Side-chain swaps in a minibinder against a hemoglobin-like oxygen-binding protein

The target was a hemoglobin-like oxygen-binding protein.

Target sequence: MLNKLKSKLLGNDQQKGNYQSHLSPSQSPYDRMGKDKVMLLANAFYDEMENNTDAEELHSIHPQPMNAIRVKFFEFLSGWLGGPDLFAEKYGHPRLRARHLPFAIDHKMYEQWMLCMTIALDKVLADDPVLKADLRAKFDQLAAHMINQ

Starting binder sequence: MIKLTPEERAALEYIEEGPIPGFFYDPDDPEEAAAEAAIDILAEILERFSPEERAEFDRRRRAANRERRRRYRAAQ

Predicted starting complex, target first:
Amino acid sequence: MLNKLKSKLLGNDQQKGNYQSHLSPSQSPYDRMGKDKVMLLANAFYDEMENNTDAEELHSIHPQPMNAIRVKFFEFLSGWLGGPDLFAEKYGHPRLRARHLPFAIDHKMYEQWMLCMTIALDKVLADDPVLKADLRAKFDQLAAHMINQ
Amino acid sequence: MIKLTPEERAALEYIEEGPIPGFFYDPDDPEEAAAEAAIDILAEILERFSPEERAEFDRRRRAANRERRRRYRAAQ
């Protein structure tokens, strides 16, 4: 039972290196963005959560202060986008669905998460609309996968 | 009322008493290790909940979210 649930909860967030369906082997999203833009994306996402009143429900379930979570989210995104798996090297498997079990994650939470990420993508990837659209779709799948209501 | 062993009840109570370390943890931090253990117990019991037990668990999670939002607004 626990192993079956763990397998389901560990889903696609472990699939490092399979993110090259439309790119050459050296053109992962991380390769196209570089470390600096991935870091800017992580920070822009949390800047929006902290400052956009339309994301209040999402913001309210996060531990304060959020300085450490910005770094950890960058480290997660690095591996998830095809770069170094910095999060797993430090902390092991992210366990995203399991870590959301204590929280009621409904469609409203998902919408607020996507609001923040869409705005962040618009800010960081304005000059690469094809990658921006591709990443928005993949983040949408990730965020929807966390719904547990 | 959810019917749990004492260990399972302790895990549920630990999760419900306030914000836990969120998505991120330090394996050398005993508090985060305790949160991981509680999450594992919770994940295990969720698969055996009756529909009534699941509804009560969902009510508790929503209540916990409301309390977190109340604290957030009070801190603004």
């Amino acid at each position: 039972m626990l192993n079956k649930l763990k397998s389901k909860l560990l889903g696609n967030d472990q699939q490092k290196g399979n993110y090259q369906s439309h790119l050459s082997p050296s053109q992962s999203p991380y390769d196209r963005m570089g470390k600096d833009k991935v870091m800017l994306l992580a920070n822009a996402f949390y800047d929006e959560m902290e400052n956009n009143t339309d994301a209040e429900e999402l913001h309210s379930i996060h531990p304060q202060p959020m300085n450490a979570i910005r770094v950890k989210f960058f480290e997660f995104l690095s591996g998830w986008l095809g770069g170094p798996d910095l999060f797993a090297e430090k902390y092991g498997h992210p366990r995203l669905r399991a870590r959301h079990l204590p929280f009621a994650i409904d469609h409203k939470m998902y919408e607020q998460w996507m609001l923040c990420m869409t705005i962040a993508l618009d800010k960081v990837l304005a000059d690469d609309p094809v990658l921006k659209a591709d990443l928005r779709a993949k983040f949408d799948q990730l965020a929807a996968h966390m719904i547990n209501q | 009322m959810i019917k749990l062993t004492p260990e399972e009840r302790a895990a549920l109570e630990y999760i419900e008493e306030g914000p836990i370390p969120g998505f991120f943890y330090d394996p050398d931090d005993p508090e985060e290790a305790a949160a991981e253990a509680a999450i594992d117990i919770l994940a295990e019991i969720l698969e055996r909940f009756s529909p009534e037990e699941r509804a009560e668990f969902d009510r508790r999670r929503r209540a916990a979210n409301r309390e977190r939002r109340r604290r957030y607004r009070a801190a603004q």

All structures and outcomes here were predicted rather than measured, and real binding may differ.

Round 1 made the binder swaps D26M, E47L and R62N, and computed binding went down. Loop residue D26 had grazed target Y91, E47 in helix 2 had rested against target M1 and L5, and R62 in helix 3 had hydrogen-bonded to target Q149. The shorter asparagine may not have reached that partner, but the variant had no reliable placement and no swap could be singled out. The starting design remained the incumbent, the best so far and the base for the next round.

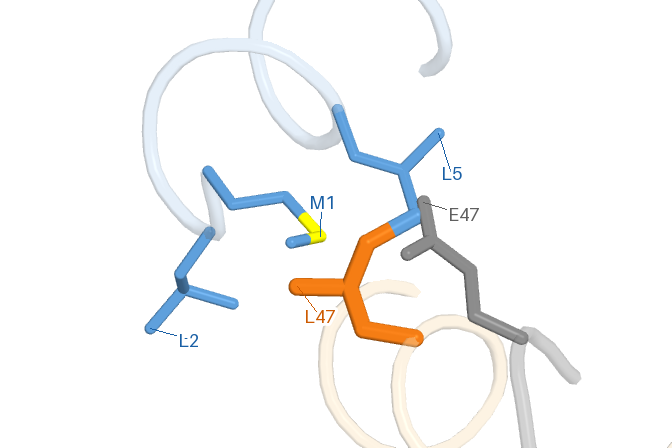
E47L near target M1, L2 and L5, with the old side chain gray, the new one orange and target residues blue. Throughout, dashed lines are the polar contacts of just the one model drawn; the text goes by what most predictions agree on, which may be fewer bonds.

Round 2 combined F23Y, I39Y and R68E. Predicted affinity fell. Loop residue F23 had made only glancing contact, whereas I39 in helix 2 had sat against target A98 and P102, and R68 in helix 3 against target I61 and F103. Extra bulk at 39 or reversed charge at 68 could have disturbed that packing, though the new complex was too uncertain to tell.

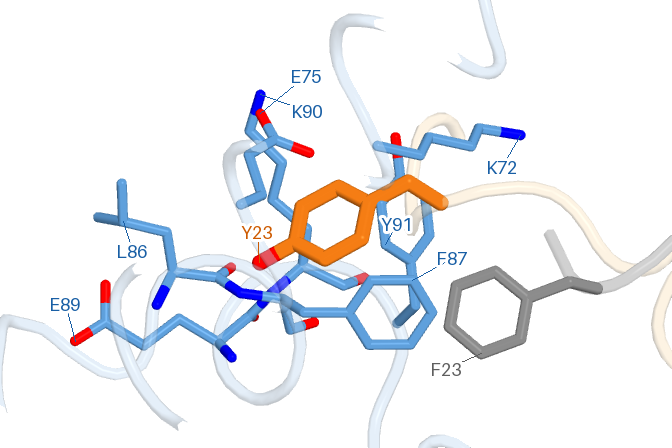
F23Y, overlaid on the earlier pose, near target K72, F87 and Y91.

In round 3, E44L left computed binding about level. This helix 2 glutamate had only brushed target M1, L2 and L5, and leucine found no lasting partner. A hydrophobic side chain apparently gained nothing from merely being near hydrophobic ones, and the incumbent stayed.

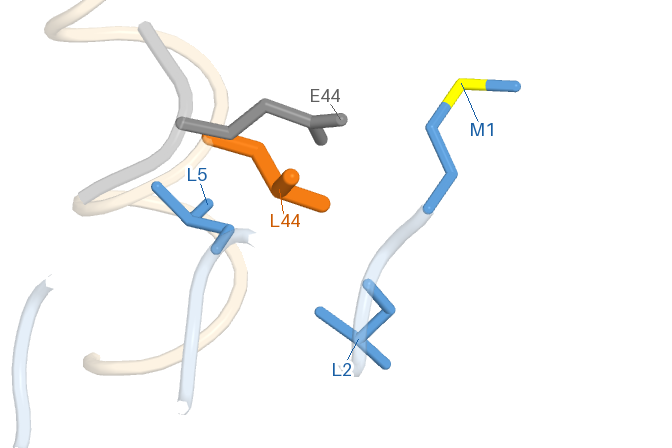
E44L beside target M1, L2 and L5.

Round 4 tried F24L, D40G and Y72W, with a roughly neutral predicted effect. In the loop, F24 had packed against target I69, K72, F73 and F87, of which leucine kept only K72. Glycine removed a salt bridge from helix 2 to target R95. In helix 3, W72 still lay against target E56, H59 and S60 but lacked the tyrosine's hydrogen bond to H59. Binder I20 also left target P102. The contacts did not explain why these losses cost so little. None of the swaps was kept.

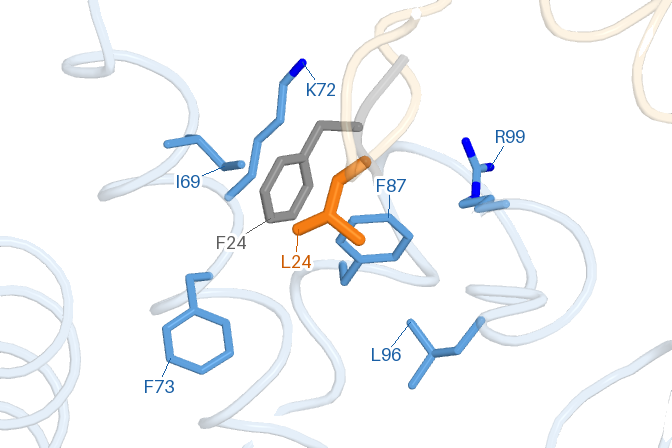
F24L among target I69, K72, F73 and F87.

Y25D, in round 5, left predicted affinity essentially unchanged. The loop tyrosine had leaned on target R99, while aspartate only skimmed target K72 and Y91. The backbone of binder F24 gained a hydrogen bond to target K72, but its ring left target F73, and binder I15 left target P102. Gains and losses may have cancelled, and the incumbent stood.

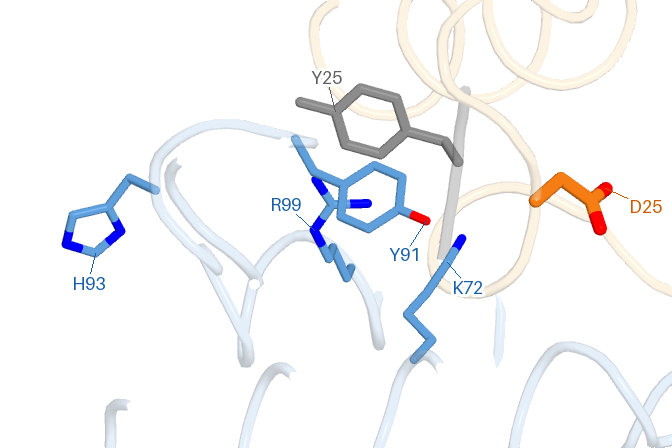
Y25D with target K72, Y91, H93 and R99.

Round 6 tested I15W, and the predicted effect was negative. The helix 1 isoleucine had packed against target P102, and with tryptophan the binder could not be placed with confidence. That contact may have suited a compact aliphatic side chain better than a broad ring.

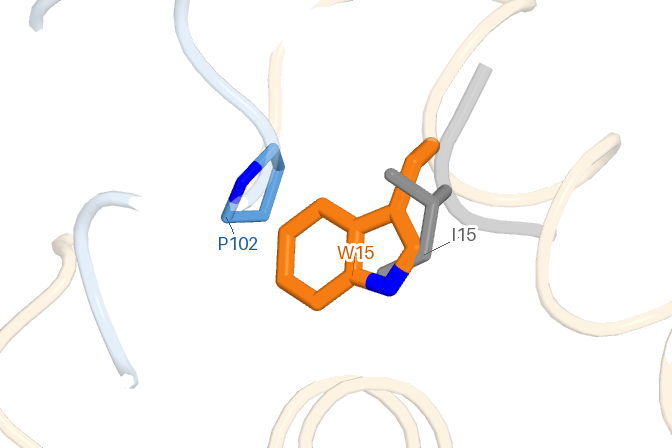
I15W next to target P102.

With N65F in round 7, computed binding went down. From helix 3, N65 had hydrogen-bonded to the backbone of target A104. A phenyl ring cannot replace an amide in such a bond, which plausibly explained the drop, although the variant's position was unresolved.

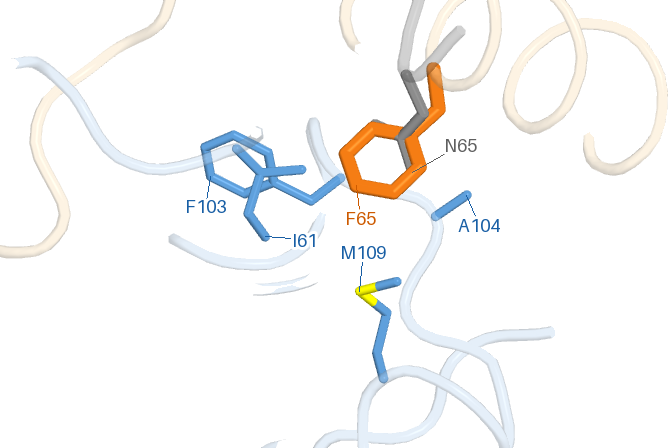
N65F near target I61, F103, A104 and M109.

Round 8 brought R48M, D58N and R68Q together, and predicted affinity fell. R48 in helix 2 had lacked a steady partner, and D58 in helix 3 had only grazed target Q149. Glutamine at 68 offered less length than arginine to lay across target I61 and F103, but without a dependable complex the loss could not be assigned to it.

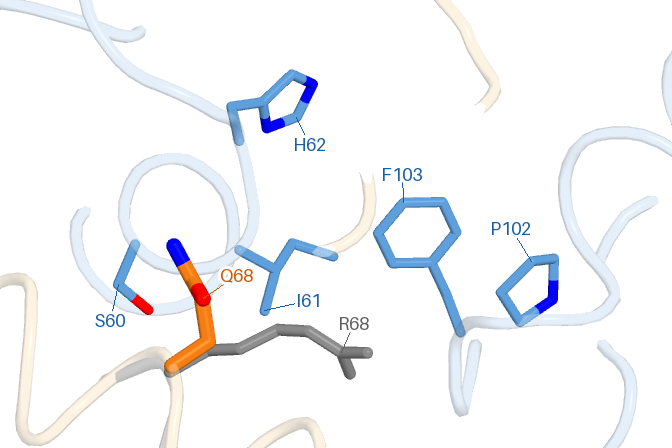
R68Q near target S60, I61, H62 and F103.

Round 9 made R48V alone. Its predicted effect was negative, and no clear binding arrangement emerged. Since R48 had held no persistent target contact, the interface gave no explanation. Valine's low helix propensity might have unsettled helix 2, or the arginine might have mattered within the binder itself.

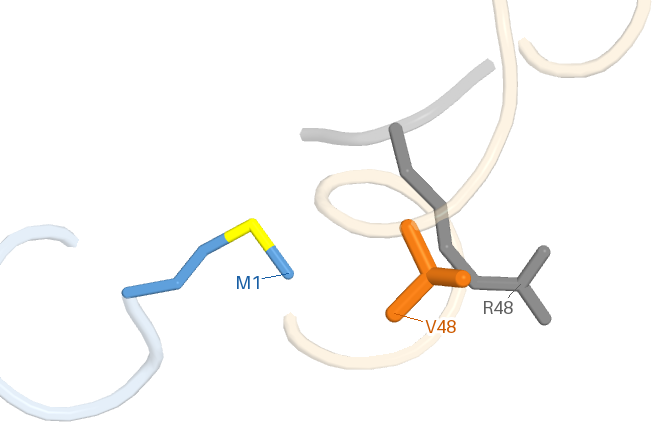
R48V, overlaid on the earlier pose, with target M1.

For F24D, R62T and N65I in round 10, computed binding went down. Aspartate put a charge where a ring had met target I69, F73 and F87, while the other swaps removed side chains that had hydrogen-bonded to target Q149 and A104. Any of these could have hurt, and the modelled complex was too doubtful to separate them.

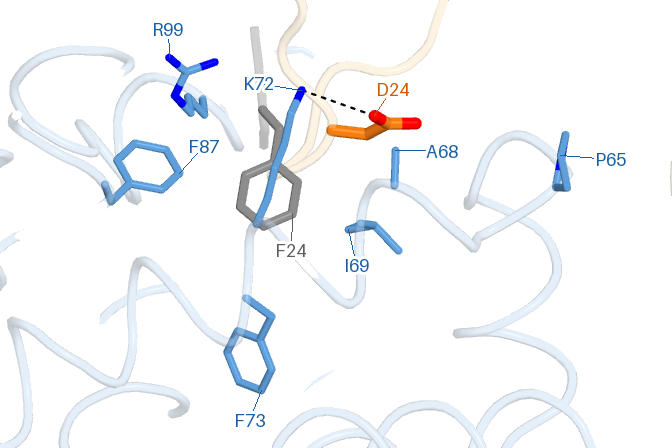
F24D among target I69, K72, F73 and F87.

Round 11 tried Y25E, and predicted affinity hardly moved. Glutamate lay against target A68 instead of R99, and the loop's contacts shifted. Binder P21 gained target P102, binder F23 gained target P63, and the backbone of binder G22 hydrogen-bonded to target K72. Meanwhile binder I20 lost target P102, and binder F24 lost target I69 and K72. This looked like an even trade, and the swap was not retained.

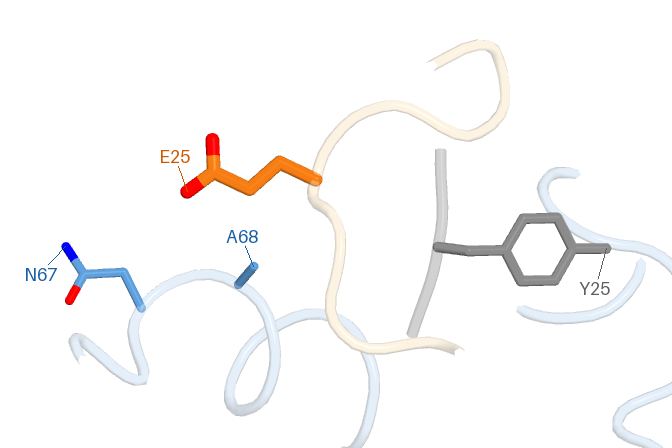
Y25E near target N67 and A68, with the old binder overlaid on the new pose.

Round 12 combined I15N, E36P and Y72E, for a negative predicted effect. Binder E36 had formed salt bridges with target R95 and R99, which proline could not make, and proline also tends to break helices. Position 15 became polar beside target P102, and position 72 became acidic beside target E56. All were plausible liabilities, but no trustworthy complex was available to distinguish them.

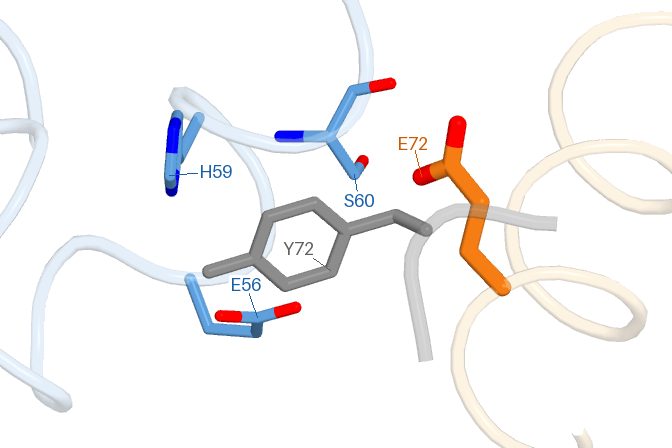
Y72E beside target E56, H59 and S60.

R68Y followed in round 13, and predicted affinity fell. The binder's placement became uncertain. Arginine's long, flexible, positive side chain may have fitted over target I61 and F103 in a way a rigid ring could not, a reading also consistent with the earlier combinations containing glutamate or glutamine there.

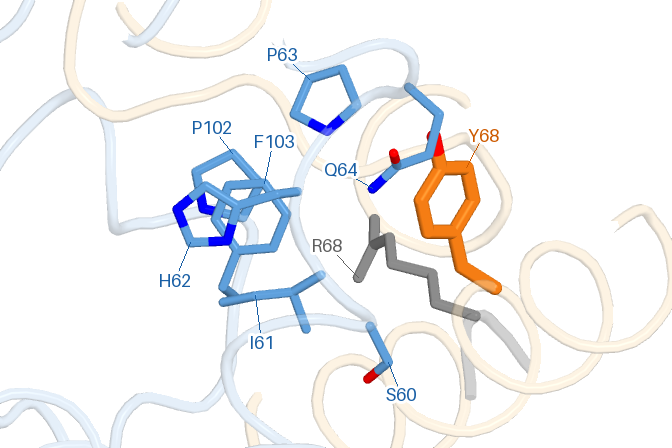
R68Y, overlaid on the earlier pose, near target I61, H62 and F103.

In round 14, F57R sent computed binding down. This helix 3 phenylalanine had scarcely reached target L101, so direct contact explained little, and the variant had no convincing placement. The ring may have supported the binder's own core, where a charge would be costly.

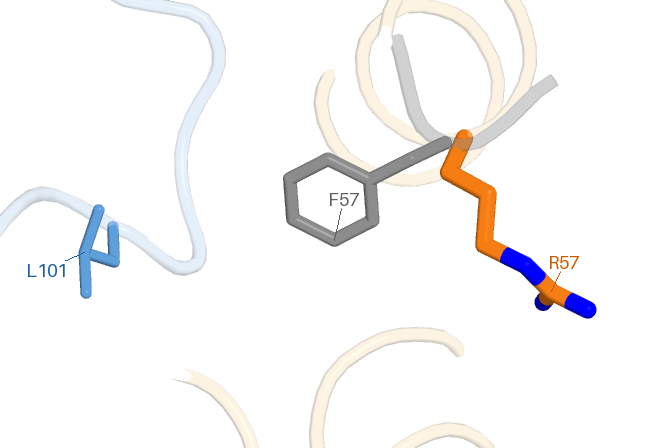
F57R, overlaid on the earlier pose, with target L101.

Round 15 tested Y25V, and predicted affinity rose. Valine kept the packing against target R99, the backbone of binder F24 gained a hydrogen bond to target K72, and binder I20 lost target P102. The same hydrogen bond had appeared with Y25D without a net benefit, so the advantage may have come from gaining it while a small nonpolar side chain preserved the R99 contact, which both acidic replacements had lost. This variant became the incumbent.

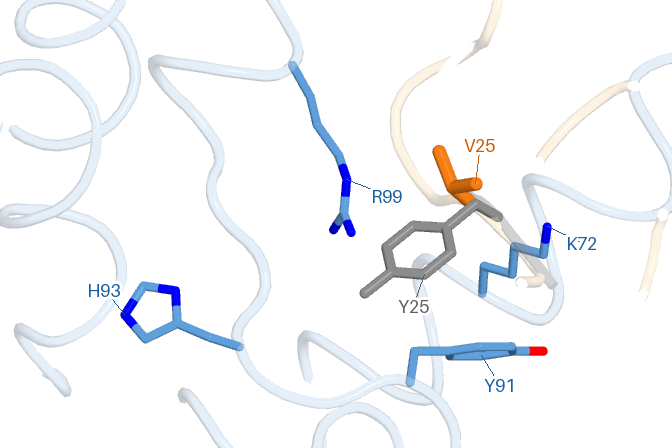
Y25V with target K72, Y91, H93 and R99.

Round 16 added D58L to the new incumbent, and computed binding went down sharply. The aspartate's faint contact with target Q149 did not account for so large a drop, and the variant could not be reliably positioned. Perhaps its charge had helped organize nearby binder arginines, a role the earlier asparagine would also have weakened.

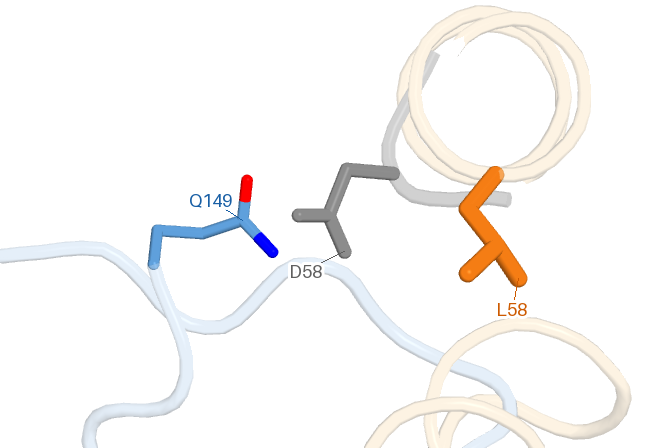
D58L, overlaid on the earlier pose, with target Q149.

The predicted effect of R69D, in round 17, was negative. From helix 3, R69 had formed salt bridges with target E56 and E57 and packed against target E57 and S60. Aspartate only brushed the latter pair. Binder R73 picked up a salt bridge to target E57, apparently too little to offset losing the arginine and bringing a negative charge toward an acidic patch.

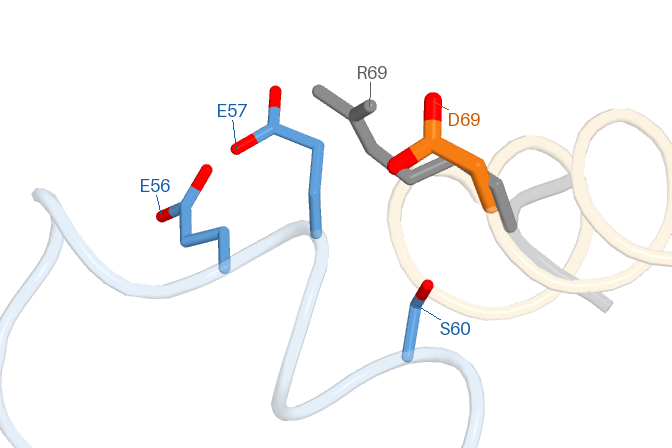
R69D facing target E56, E57 and S60.

Round 18 made I15Y, E32Q and R61L, and predicted affinity fell steeply. In helix 3, R61 had hydrogen-bonded to the backbone of target L101 and F103 while lying along target P102, F103 and A104. Leucine could not supply those bonds. However, E32Q also removed the charge behind a helix 2 salt bridge to target K72, and I15Y added bulk at target P102. With the complex unresolved, the blame could not be divided.

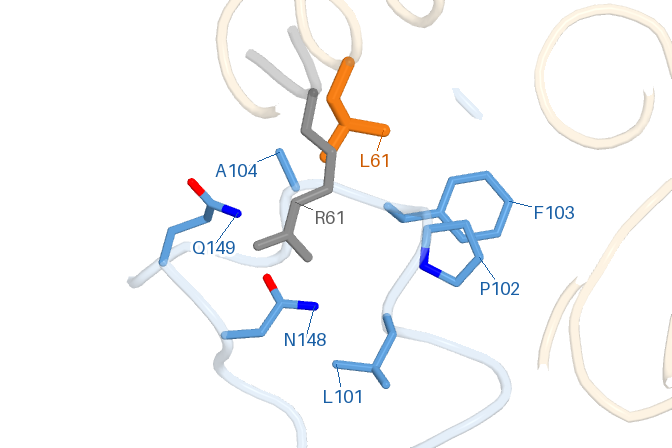
R61L near target L101, P102, F103 and A104.

Round 19 combined I20F, G22V and F23W in the loop, and computed binding went up substantially. I20 had touched target F103, whereas phenylalanine also reached target I61, H62, H100 and I105. G22 had grazed target P63, whereas valine packed against target R99 and H100. F23 had met target I69 and H100, whereas tryptophan settled among target I69, K72, F73, F76, F87 and L96. Its side chain hydrogen-bonded to target Y46, and its backbone to target K72.

Nearby, binder F24 gave up target K72 and gained target P63, binder P21 gained target F103, and binder Y14 replaced I15 against target P102. The larger side chains probably filled a mostly nonpolar site more completely, with the indole NH adding a bond that phenylalanine cannot make. No swap was tested alone, so the credit belonged to the set, which passed into the incumbent.

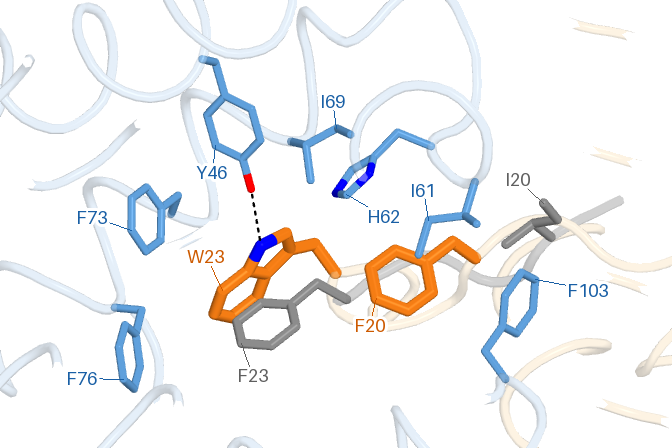
F23W and I20F among target Y46, I61, H62, I69, F73, F76 and F103.

The best design overall carried I20F, G22V, F23W and Y25V. Its predicted affinity was far above that of the start, and its interface was modelled with confidence.

Final binder sequence: MIKLTPEERAALEYIEEGPFPVWFVDPDDPEEAAAEAAIDILAEILERFSPEERAEFDRRRRAANRERRRRYRAAQ

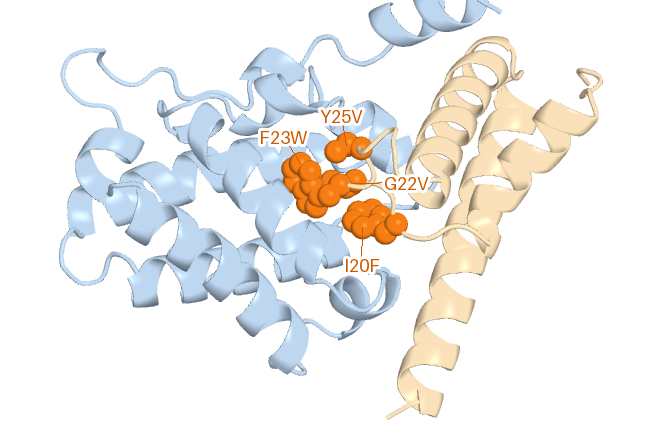
The whole final complex, with the target pale blue, the binder pale orange and side chains that differ from the start as orange spheres.

Taken together, the predictions favored a hydrophobic binder loop. It had an aromatic ring at 20 toward target I61, H100 and F103, and a large ring able to donate a hydrogen bond at 23 toward target Y46, F73, F76 and F87. Compact nonpolar side chains at 22 and 25 met target R99. Only the benefit at 25 was shown in isolation.

Around that loop, the predictions favored keeping complementary charges: binder acids at 32, 36 and, less critically, 40 facing target K72, R95 and R99, and binder arginines at 69 and 73 facing target E56 and E57. They also favored retaining binder R61 and N65 for hydrogen bonds to the target backbone from L101 to A104, with binder I39 and R68 packing along the same stretch.

The changes to avoid, by these predictions, were an acid at binder position 69, rings in place of I15, N65 or R68, and casual replacement of R48, F57 or D58, where swaps lowered computed binding despite little or no contact with the target.